User: The target is acylphosphatase from Agrobacterium larrymoorei, and the binder is a 76-residue minibinder.
Target sequence: MVISHHQFPAPDHPWDNGPAIRKERMTILGSLDTRSFLPWINRHAAKLGLEQHIQHADQARIELILSGPVELIDAMEMGCSLGPINVWVEDIQRAEAVDQSV
Starting binder sequence: MSLEEFAEFLEGPEAIKFIRVYLKYKKKAESEGREEEFINLLKSFIKEDMPGMDPEVKSEIMKELDKELEEVRKKQ

The two are predicted to dock like this:
């Protein structure tokens, strides 16, 4: 019996003692050009491997739900604070999400 | 050169946003012992995800971040 193992098999529980999955609401406040910022948010959350669902978006406030390891949600917060050119972020607030599953 | 002097040397709102975010998260990273991690994360965002930033501004920011990374490593 010959088995080819070109790649390492992924463990079934890669984060049991590491990155617990958190669900957080992130509120971004500022002067927000949503036409450029919403695609940017979607792209950056995907790069980080975070699930995200935008709950509200206007020129002053974006609310989104993020699901993933807390270290990656930290990275998403820092990235959103930078944002694209037409975005000026004044504050980002984070809270544990208490809503039903979306 | 200090980080604030570096930021004043750079032109445009991209540099101002960068230094604000850097200063905001640097203090948190210092208190948690995660400075190298946060510097590398900033480099990643600037390199890959700031499409409106002037390439010369990107290059100067990347050089400054490398200097900060070396300073953090000396602290260890």
């Amino acid at each position: 019996m010959v088995i080819s193992h070109h790649q390492f098999p992924a463990p079934d529980h890669p984060w049991d003692n590491g990155p617990a999955i958190r669900k957080e609401r992130m509120t971004i406040l500022g002067s927000l050009d949503t036409r450029s910022f919403l695609p940017w948010i979607n792209r950056h959350a995907a790069k980080l491997g975070l699930e995200q669902h935008i709950q509200h978006a206007d020129q002053a406030r974006i609310e989104l739900i993020l699901s993933g390891p807390v270290e990656l949600i930290d990275a998403m917060e820092m990235g959103c604070s930078l944002g694209p050119i037409n975005v000026w972020v004044e504050d980002i607030q984070r809270a544990e999400a208490v809503d039903q599953s979306v | 050169m200090s980080l604030e002097e570096f930021a004043e040397f750079l032109e445009g709102p991209e540099a101002i946003k960068f230094i604000r975010v850097y200063l905001k998260y640097k203090k948190k990273a210092e208190s948690e012992g995660r400075e190298e991690e946060f510097i590398n994360l900033l480099k990643s965002f600037i390199k890959e995800d700031m499409p409106g930033m002037d390439p010369e501004v990107k290059s100067e920011i990347m050089k400054e971040l490398d200097k900060e990374l070396e300073e953090v490593r000396k602290k260890q």
Every structure and outcome discussed here is computed, and no laboratory measurement of binding stands behind any of them. The start is the first running best. What happens with Lys17Arg/Phe18Tyr/Glu48Thr?

Expert: In the binder's helix 2, Lys17 hydrogen-bonds to the target's backbone at Leu82, Pro84 and Val87 and lies against Leu82 and Trp88, while Phe18 just reaches Leu82. Glu48, in helix 3, forms a salt bridge with the target's Lys47. The design comes out behind in the prediction, and its complex isn't modelled confidently enough to read new contacts. Threonine cannot keep the Glu48 charge pair, which may contribute, but the three mutations can't be separated.

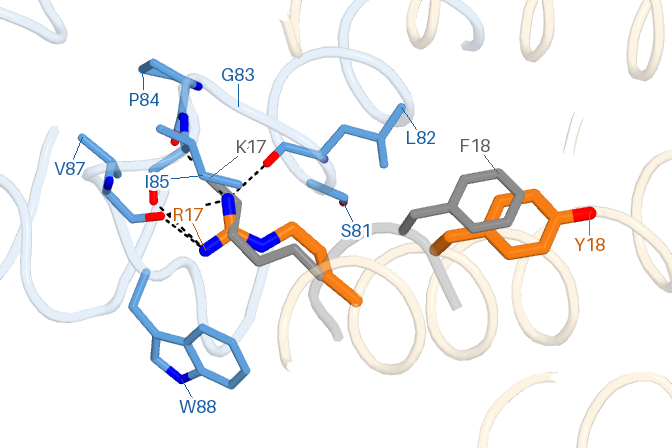
Lys17Arg and Phe18Tyr near target residues Leu82, Pro84, Val87 and Trp88, with old side chains gray, new ones orange and the target blue. These views use one predicted model apiece and draw its polar contacts as dashes; the discussion ignores those that don't recur across predictions.

User: And Glu14Ala/Tyr25Glu/Met50Phe, on the same running best?

Expert: Glu14 and Tyr25 are both in helix 2. Glu14 rests on the target's Ile85, and Tyr25 hydrogen-bonds to Glu77 and Ser81 while covering Glu77 and Met78. Met50, in a loop, only grazes Leu82 and Gly83. This design is also predicted to fall behind, again without a dependable model of the complex. One likely problem is that Tyr25Glu brings a negative charge towards the target's Glu77, though the other two mutations may matter too.

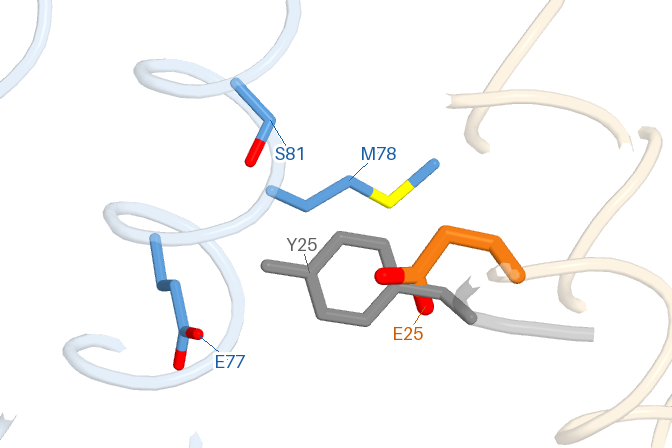
Tyr25Glu beside the target's Glu77, Met78 and Ser81.

User: What if Tyr25 alone changes, as Tyr25Thr?

Expert: The tyrosine's contacts at stake are the same: Glu77, Met78 and Ser81. On its own, the mutation puts the design behind the running best in the prediction. No trustworthy placement shows what Thr25 touches. Threonine keeps a hydroxyl but has no aromatic ring and is much smaller, so it probably can't cover the same surface.

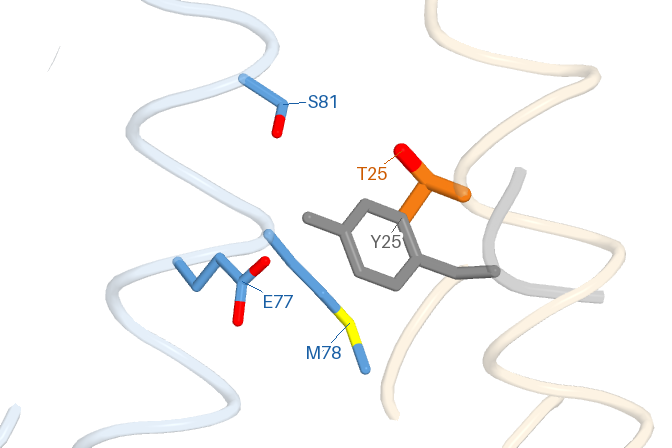
Tyr25Thr beside the target's Glu77, Met78 and Ser81.

User: Then Tyr25Ile, which is greasy rather than polar?

Expert: It replaces the same tyrosine, with its hydrogen bonds to the target's Glu77 and Ser81. Behind again, according to the prediction, and the new contacts can't be read with confidence. Isoleucine could still meet Met78, but its side chain can't hydrogen-bond, which probably leaves Glu77 and Ser81 poorly served.

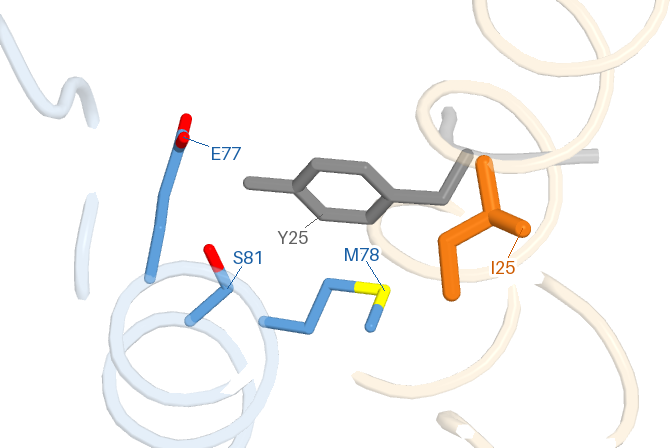
Tyr25Ile beside the target's Glu77, Met78 and Ser81.

User: How about Lys17Ile by itself?

Expert: Lys17 is the helix 2 residue whose side chain hydrogen-bonds to the target's backbone at Leu82, Pro84 and Val87. The single mutation comes out behind in the prediction, with no reliable pose. Isoleucine is hydrophobic enough for Leu82 and Trp88, but it can't replace those hydrogen bonds, a likely reason for the loss.

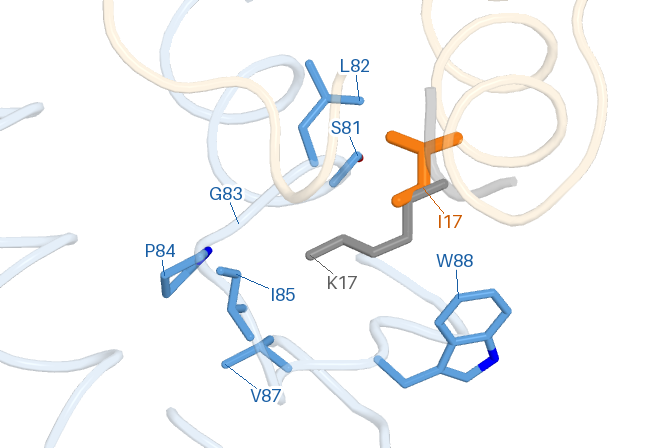
Lys17Ile near the target's Leu82, Pro84, Val87 and Trp88.

User: Next, Lys24Ser/Asp49Gln?

Expert: Lys24, in helix 2, makes slight contact with the target's Glu77 and Ser81. Asp49, in helix 3, hydrogen-bonds to His44 and forms a salt bridge with the target's Lys47. Together the mutations leave the design behind, as predicted, and the complex is not confidently placed. Glutamine is polar but uncharged, so losing the attraction to Lys47 may be part of the cause; the share due to Lys24Ser is unknown.

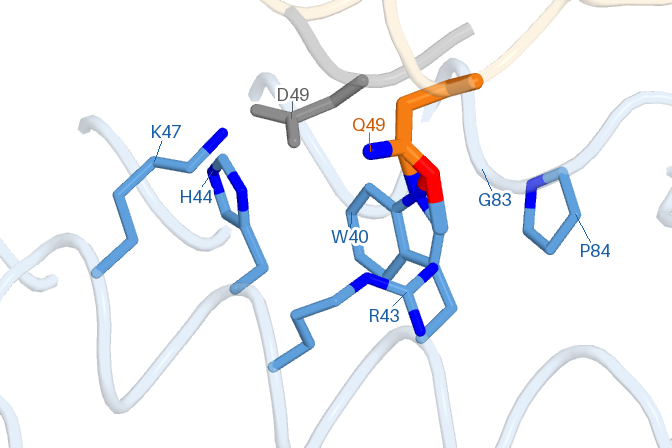
Asp49Gln near the target's Trp40, His44 and Lys47.

User: And Leu41Val/Phe45Leu/Lys75Arg?

Expert: Leu41 and Phe45 are in helix 3: the first sits against the target's Ala75 and Met78, the second against His44, Gly79 and Leu82. Lys75, in helix 4, has no steady contact with the target. This design comes out ahead in the prediction and becomes the running best, carrying all three mutations. Val41 keeps both of its neighbors, and Leu45 keeps Gly79 and Leu82 but gives up His44. Smaller hydrophobic side chains evidently still suit this surface, but the contacts don't show where the gain comes from.

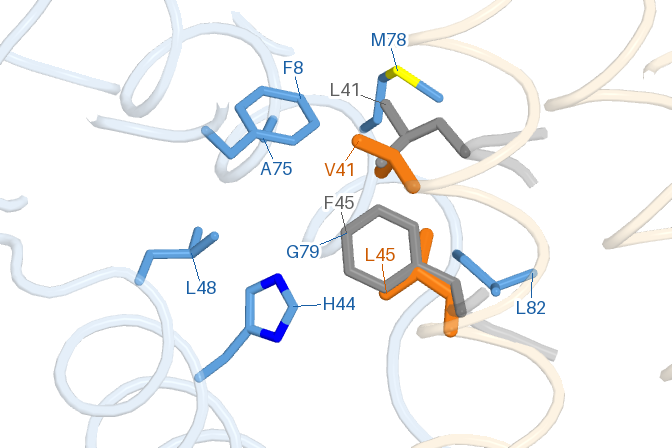
Leu41Val and Phe45Leu near the target's His44, Ala75, Met78, Gly79 and Leu82.

User: On that new running best, what does Glu14Arg do?

Expert: Glu14 lies against the target's Ile85 near the start of helix 2. With arginine there, the design is predicted to come out behind. Arg14 still rests on Ile85, and the binder's Lys28 is no longer close to the target's like-charged Arg94, which might have been expected to help. The listed contacts therefore don't explain the drop.

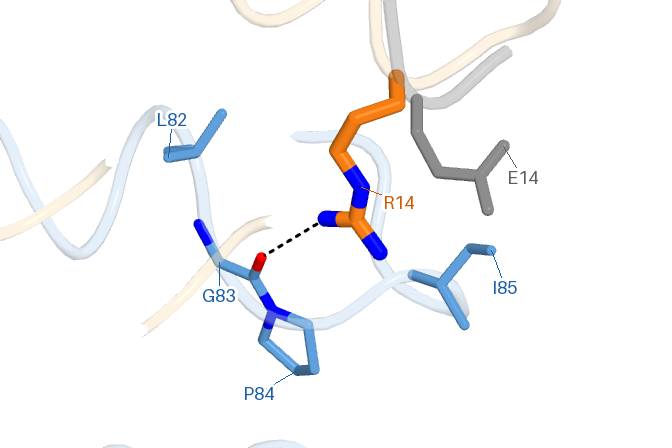
Glu14Arg near the target's Leu82, Gly83, Pro84 and Ile85.

User: What about Lys17Ala/Phe18Met/Val21Leu?

Expert: All three are in helix 2. Lys17 holds the target's backbone around Leu82 to Val87, Phe18 brushes Leu82, and Val21 sits on Ser81 and Leu82. The design comes out far behind in the prediction, and no new contacts can be read reliably. Alanine removes the amine that made Lys17's hydrogen bonds, a plausible part of the loss, but the trio can't be divided.

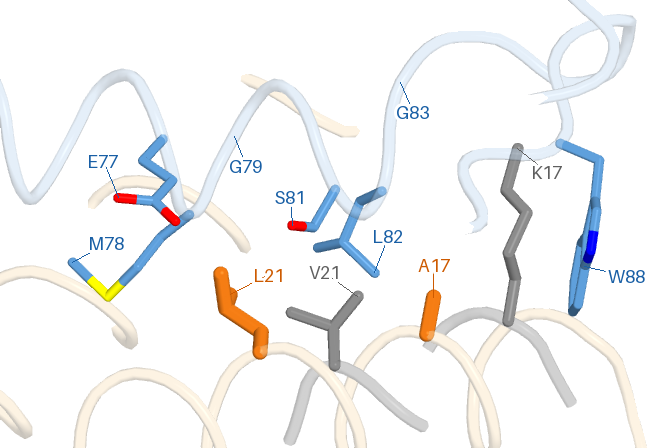
Lys17Ala and Val21Leu near the target's Ser81, Leu82, Gly83 and Trp88.

User: Does Arg73Asn change anything?

Expert: Arg73 is in helix 4 and has no steady contact with the target. The design comes out about level with the running best in the prediction, so the mutation isn't carried forward. Asn73 makes no steady contact either. Lys17 gains a hydrogen bond to the target's backbone at Gly83, but that brings no clear predicted benefit.

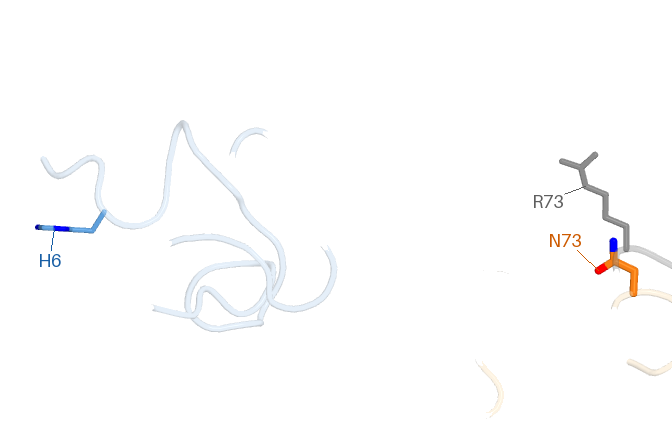
Arg73Asn, with the target's His6 nearby.

User: Now Glu48Asn/Val57Glu?

Expert: Glu48, in helix 3, pairs with the target's Lys47; Val57, in helix 4, has no steady target contact. The prediction puts this design ahead, and both mutations join the running best. Asn48 now makes only slight contact with Lys47, and Glu57 makes no steady contact. Lys17 again gains the backbone hydrogen bond at Gly83. A salt bridge is lost, yet the design improves, and the contacts don't settle why. Asp49 can still pair with Lys47, so the Glu48 charge may be dispensable.

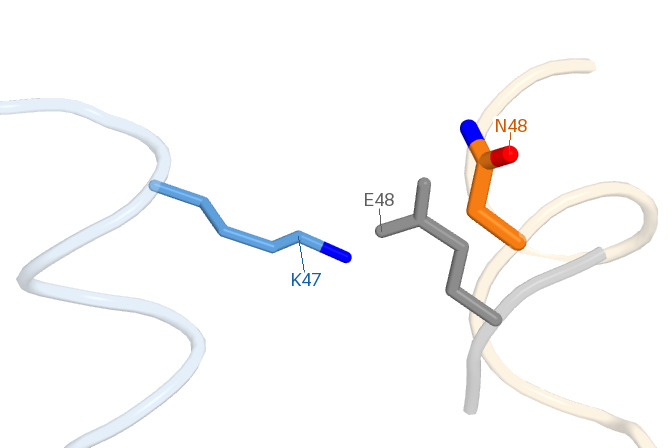
Glu48Asn beside the target's Lys47.

User: And Glu37Met on top of that?

Expert: Glu37 is in helix 3, lightly touching the target's Glu71. The design comes out ahead in the prediction, so Glu37Met is carried forward. Met37 lightly touches Asp74 instead, while Lys17 loses its contact with Trp88. The likely benefit is the removal of a negative charge from beside an acidic patch.

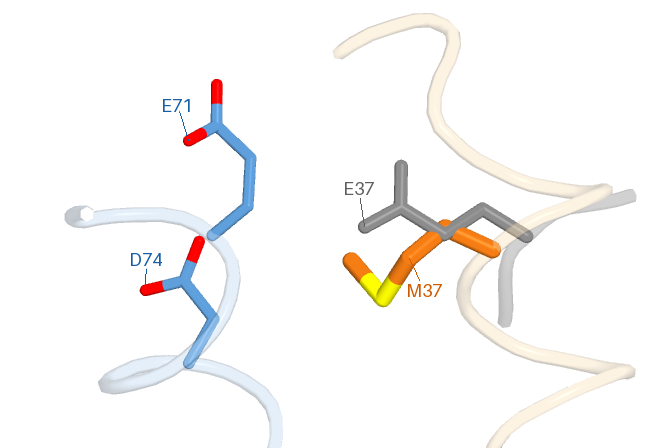
Glu37Met near the target's Glu71 and Asp74.

User: How does Leu3Met/Arg34Lys/Met50Val fare?

Expert: Leu3, in helix 1, has no steady target contact. Arg34, in helix 3, forms a salt bridge with the target's Asp74, and the loop residue Met50 now sits on Leu82. The predicted result is far behind. Lys34 pairs with Glu71 rather than Asp74, and Val50 stays on Leu82. Lys17 and Arg20 each lose a backbone hydrogen bond, at Gly83 and Val89. Those losses may matter, but which mutation is responsible is unclear.

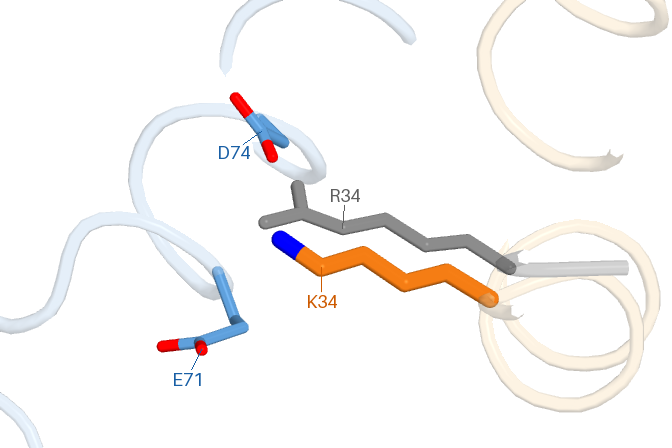
Arg34Lys near the target's Glu71 and Asp74.

User: What about Asn40Leu/Lys74Arg?

Expert: Neither Asn40, in helix 3, nor Lys74, in helix 4, has a steady contact with the target. Even so, the design comes out behind in the prediction. The new residues make no steady contact either, and Lys17 regains Trp88. Nothing at the interface accounts for the loss.

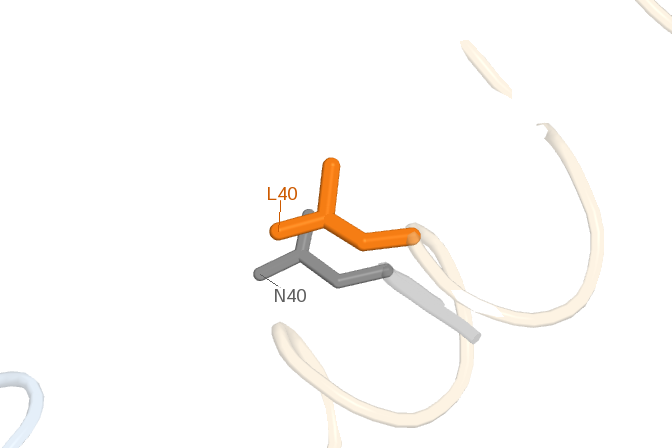
Asn40Leu in helix 3, alongside Lys74Arg in the same design, with no target residue close enough to draw.

User: And Asn40Leu without the other mutation?

Expert: Asn40 starts from the same place, away from any steady target contact. Alone, its mutation leaves the design far behind, by the prediction. Leu40 touches nothing on the target steadily, although Lys17 regains Trp88 and Phe18 settles on Leu82. So Asn40Leu is costly without Lys74Arg, for a reason the contacts don't reveal.

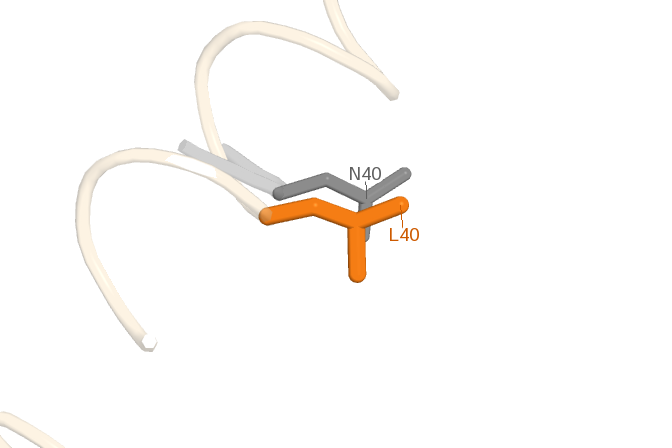
Asn40Leu as a single mutation, with no target residue close enough to draw.

User: Try Lys47Glu/Asp66Asn/Glu70Ala, all in the binder?

Expert: The binder's Lys47 is in helix 3, and Asp66 and Glu70 are in helix 4; none has a steady target contact. The design is predicted to be about level, and the running best stays. The replacements also stay clear of the target, which fits the lack of change.

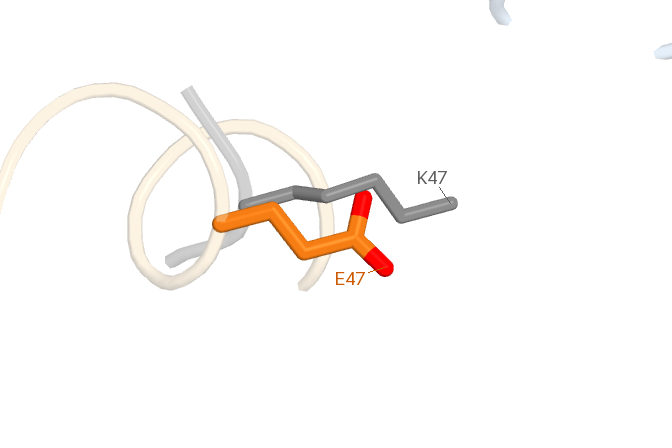
The binder's Lys47Glu, with no target residue close enough to draw.

User: Ile39Leu/Lys47Glu?

Expert: Both binder residues are in helix 3, without steady contact with the target. Again there is little to separate the design from the running best in the prediction, and neither mutation is carried forward. Leu39 and Glu47 make no steady contacts, and Ile39Leu is a modest swap between hydrophobic residues of similar size.

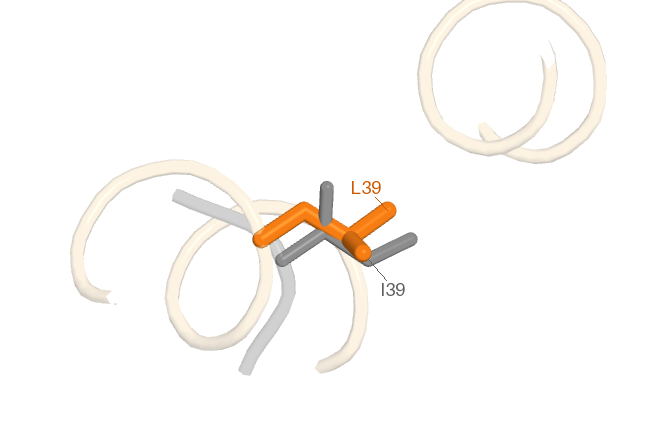
Ile39Leu in the binder's helix 3, with no target residue close enough to draw.

User: What does Met50Val do alone?

Expert: Met50 sits on the target's Leu82 from its loop. The single mutation comes out far behind in the prediction. Val50 still meets Leu82, and Lys17 and Phe18 even gain contacts with Trp88 and Leu82. Valine is shorter, so it may fill the space less well. The mutation is costly without Leu3Met or Arg34Lys, whose own effects remain unknown.

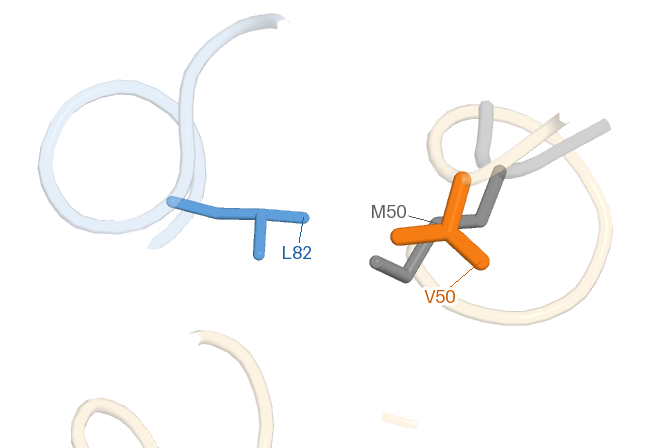
Met50Val beside the target's Leu82.

User: And Tyr25Ala?

Expert: In the running best, Tyr25 hydrogen-bonds to the target's Glu77 and Ser81 and lies against both, as well as Met78. Alanine puts the design far behind in the prediction, with no confident placement. It removes the ring and hydroxyl together, leaving little to fill that space.

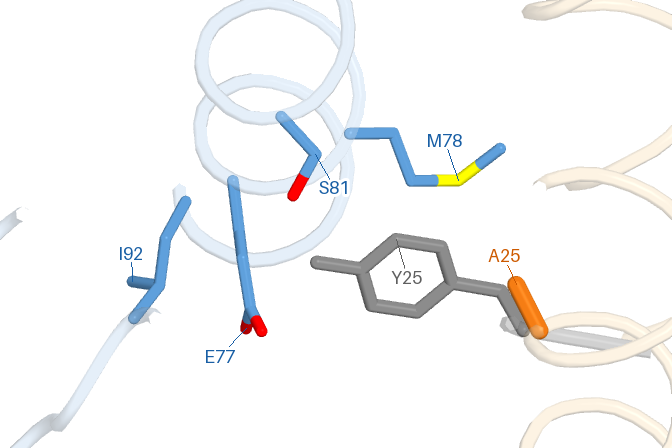
Tyr25Ala laid onto the earlier design's pose, near the target's Glu77, Met78 and Ser81.

User: Which design stands at the end?

Expert: The one carrying Glu37Met/Leu41Val/Phe45Leu/Glu48Asn/Val57Glu/Lys75Arg, predicted to be far ahead of the start, with a confidently modelled interface.
Final binder sequence: MSLEEFAEFLEGPEAIKFIRVYLKYKKKAESEGREEMFINVLKSLIKNDMPGMDPEEKSEIMKELDKELEEVRKRQ

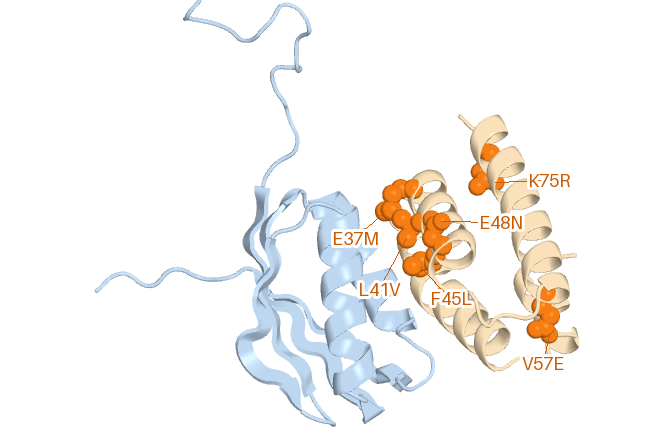
The whole final complex, target pale blue and binder pale orange, with side chains that differ from the start as orange spheres.

User: So what does this target want from a binder?

Expert: The predictions favor two neighboring helices, 2 and 3, gathered around the target's Leu82 and Met78.

At position 25, keep tyrosine: threonine, isoleucine and alanine each fall behind alone, and glutamate does so in a group. An aromatic ring with a hydroxyl appears to suit Glu77, Met78 and Ser81. At 17, keep lysine, which reaches the target's backbone from Leu82 to Val87. Isoleucine loses alone; arginine and alanine lose only in groups, so the case against them is weaker.

Around Ala75, Met78, Gly79 and Leu82, use fitted hydrophobic side chains: Val41, Leu42, Leu45 and Phe38. At 50, methionine is favored over valine, while phenylalanine was tried only in a losing group.

Match charge to place. Asp49 faces the target's Lys47 and Arg34 faces Asp74, though mutations there were tried only in groups. Avoid adding negative charge near Glu71 and Glu77; Met37 does better than glutamate. A salt bridge is not always essential, since Asn48 belongs to a winning pair.

Finally, distance from the target doesn't guarantee freedom. Changes at 39, 47, 66, 70 and 73 come out level, but Asn40Leu is costly for reasons the contacts don't show.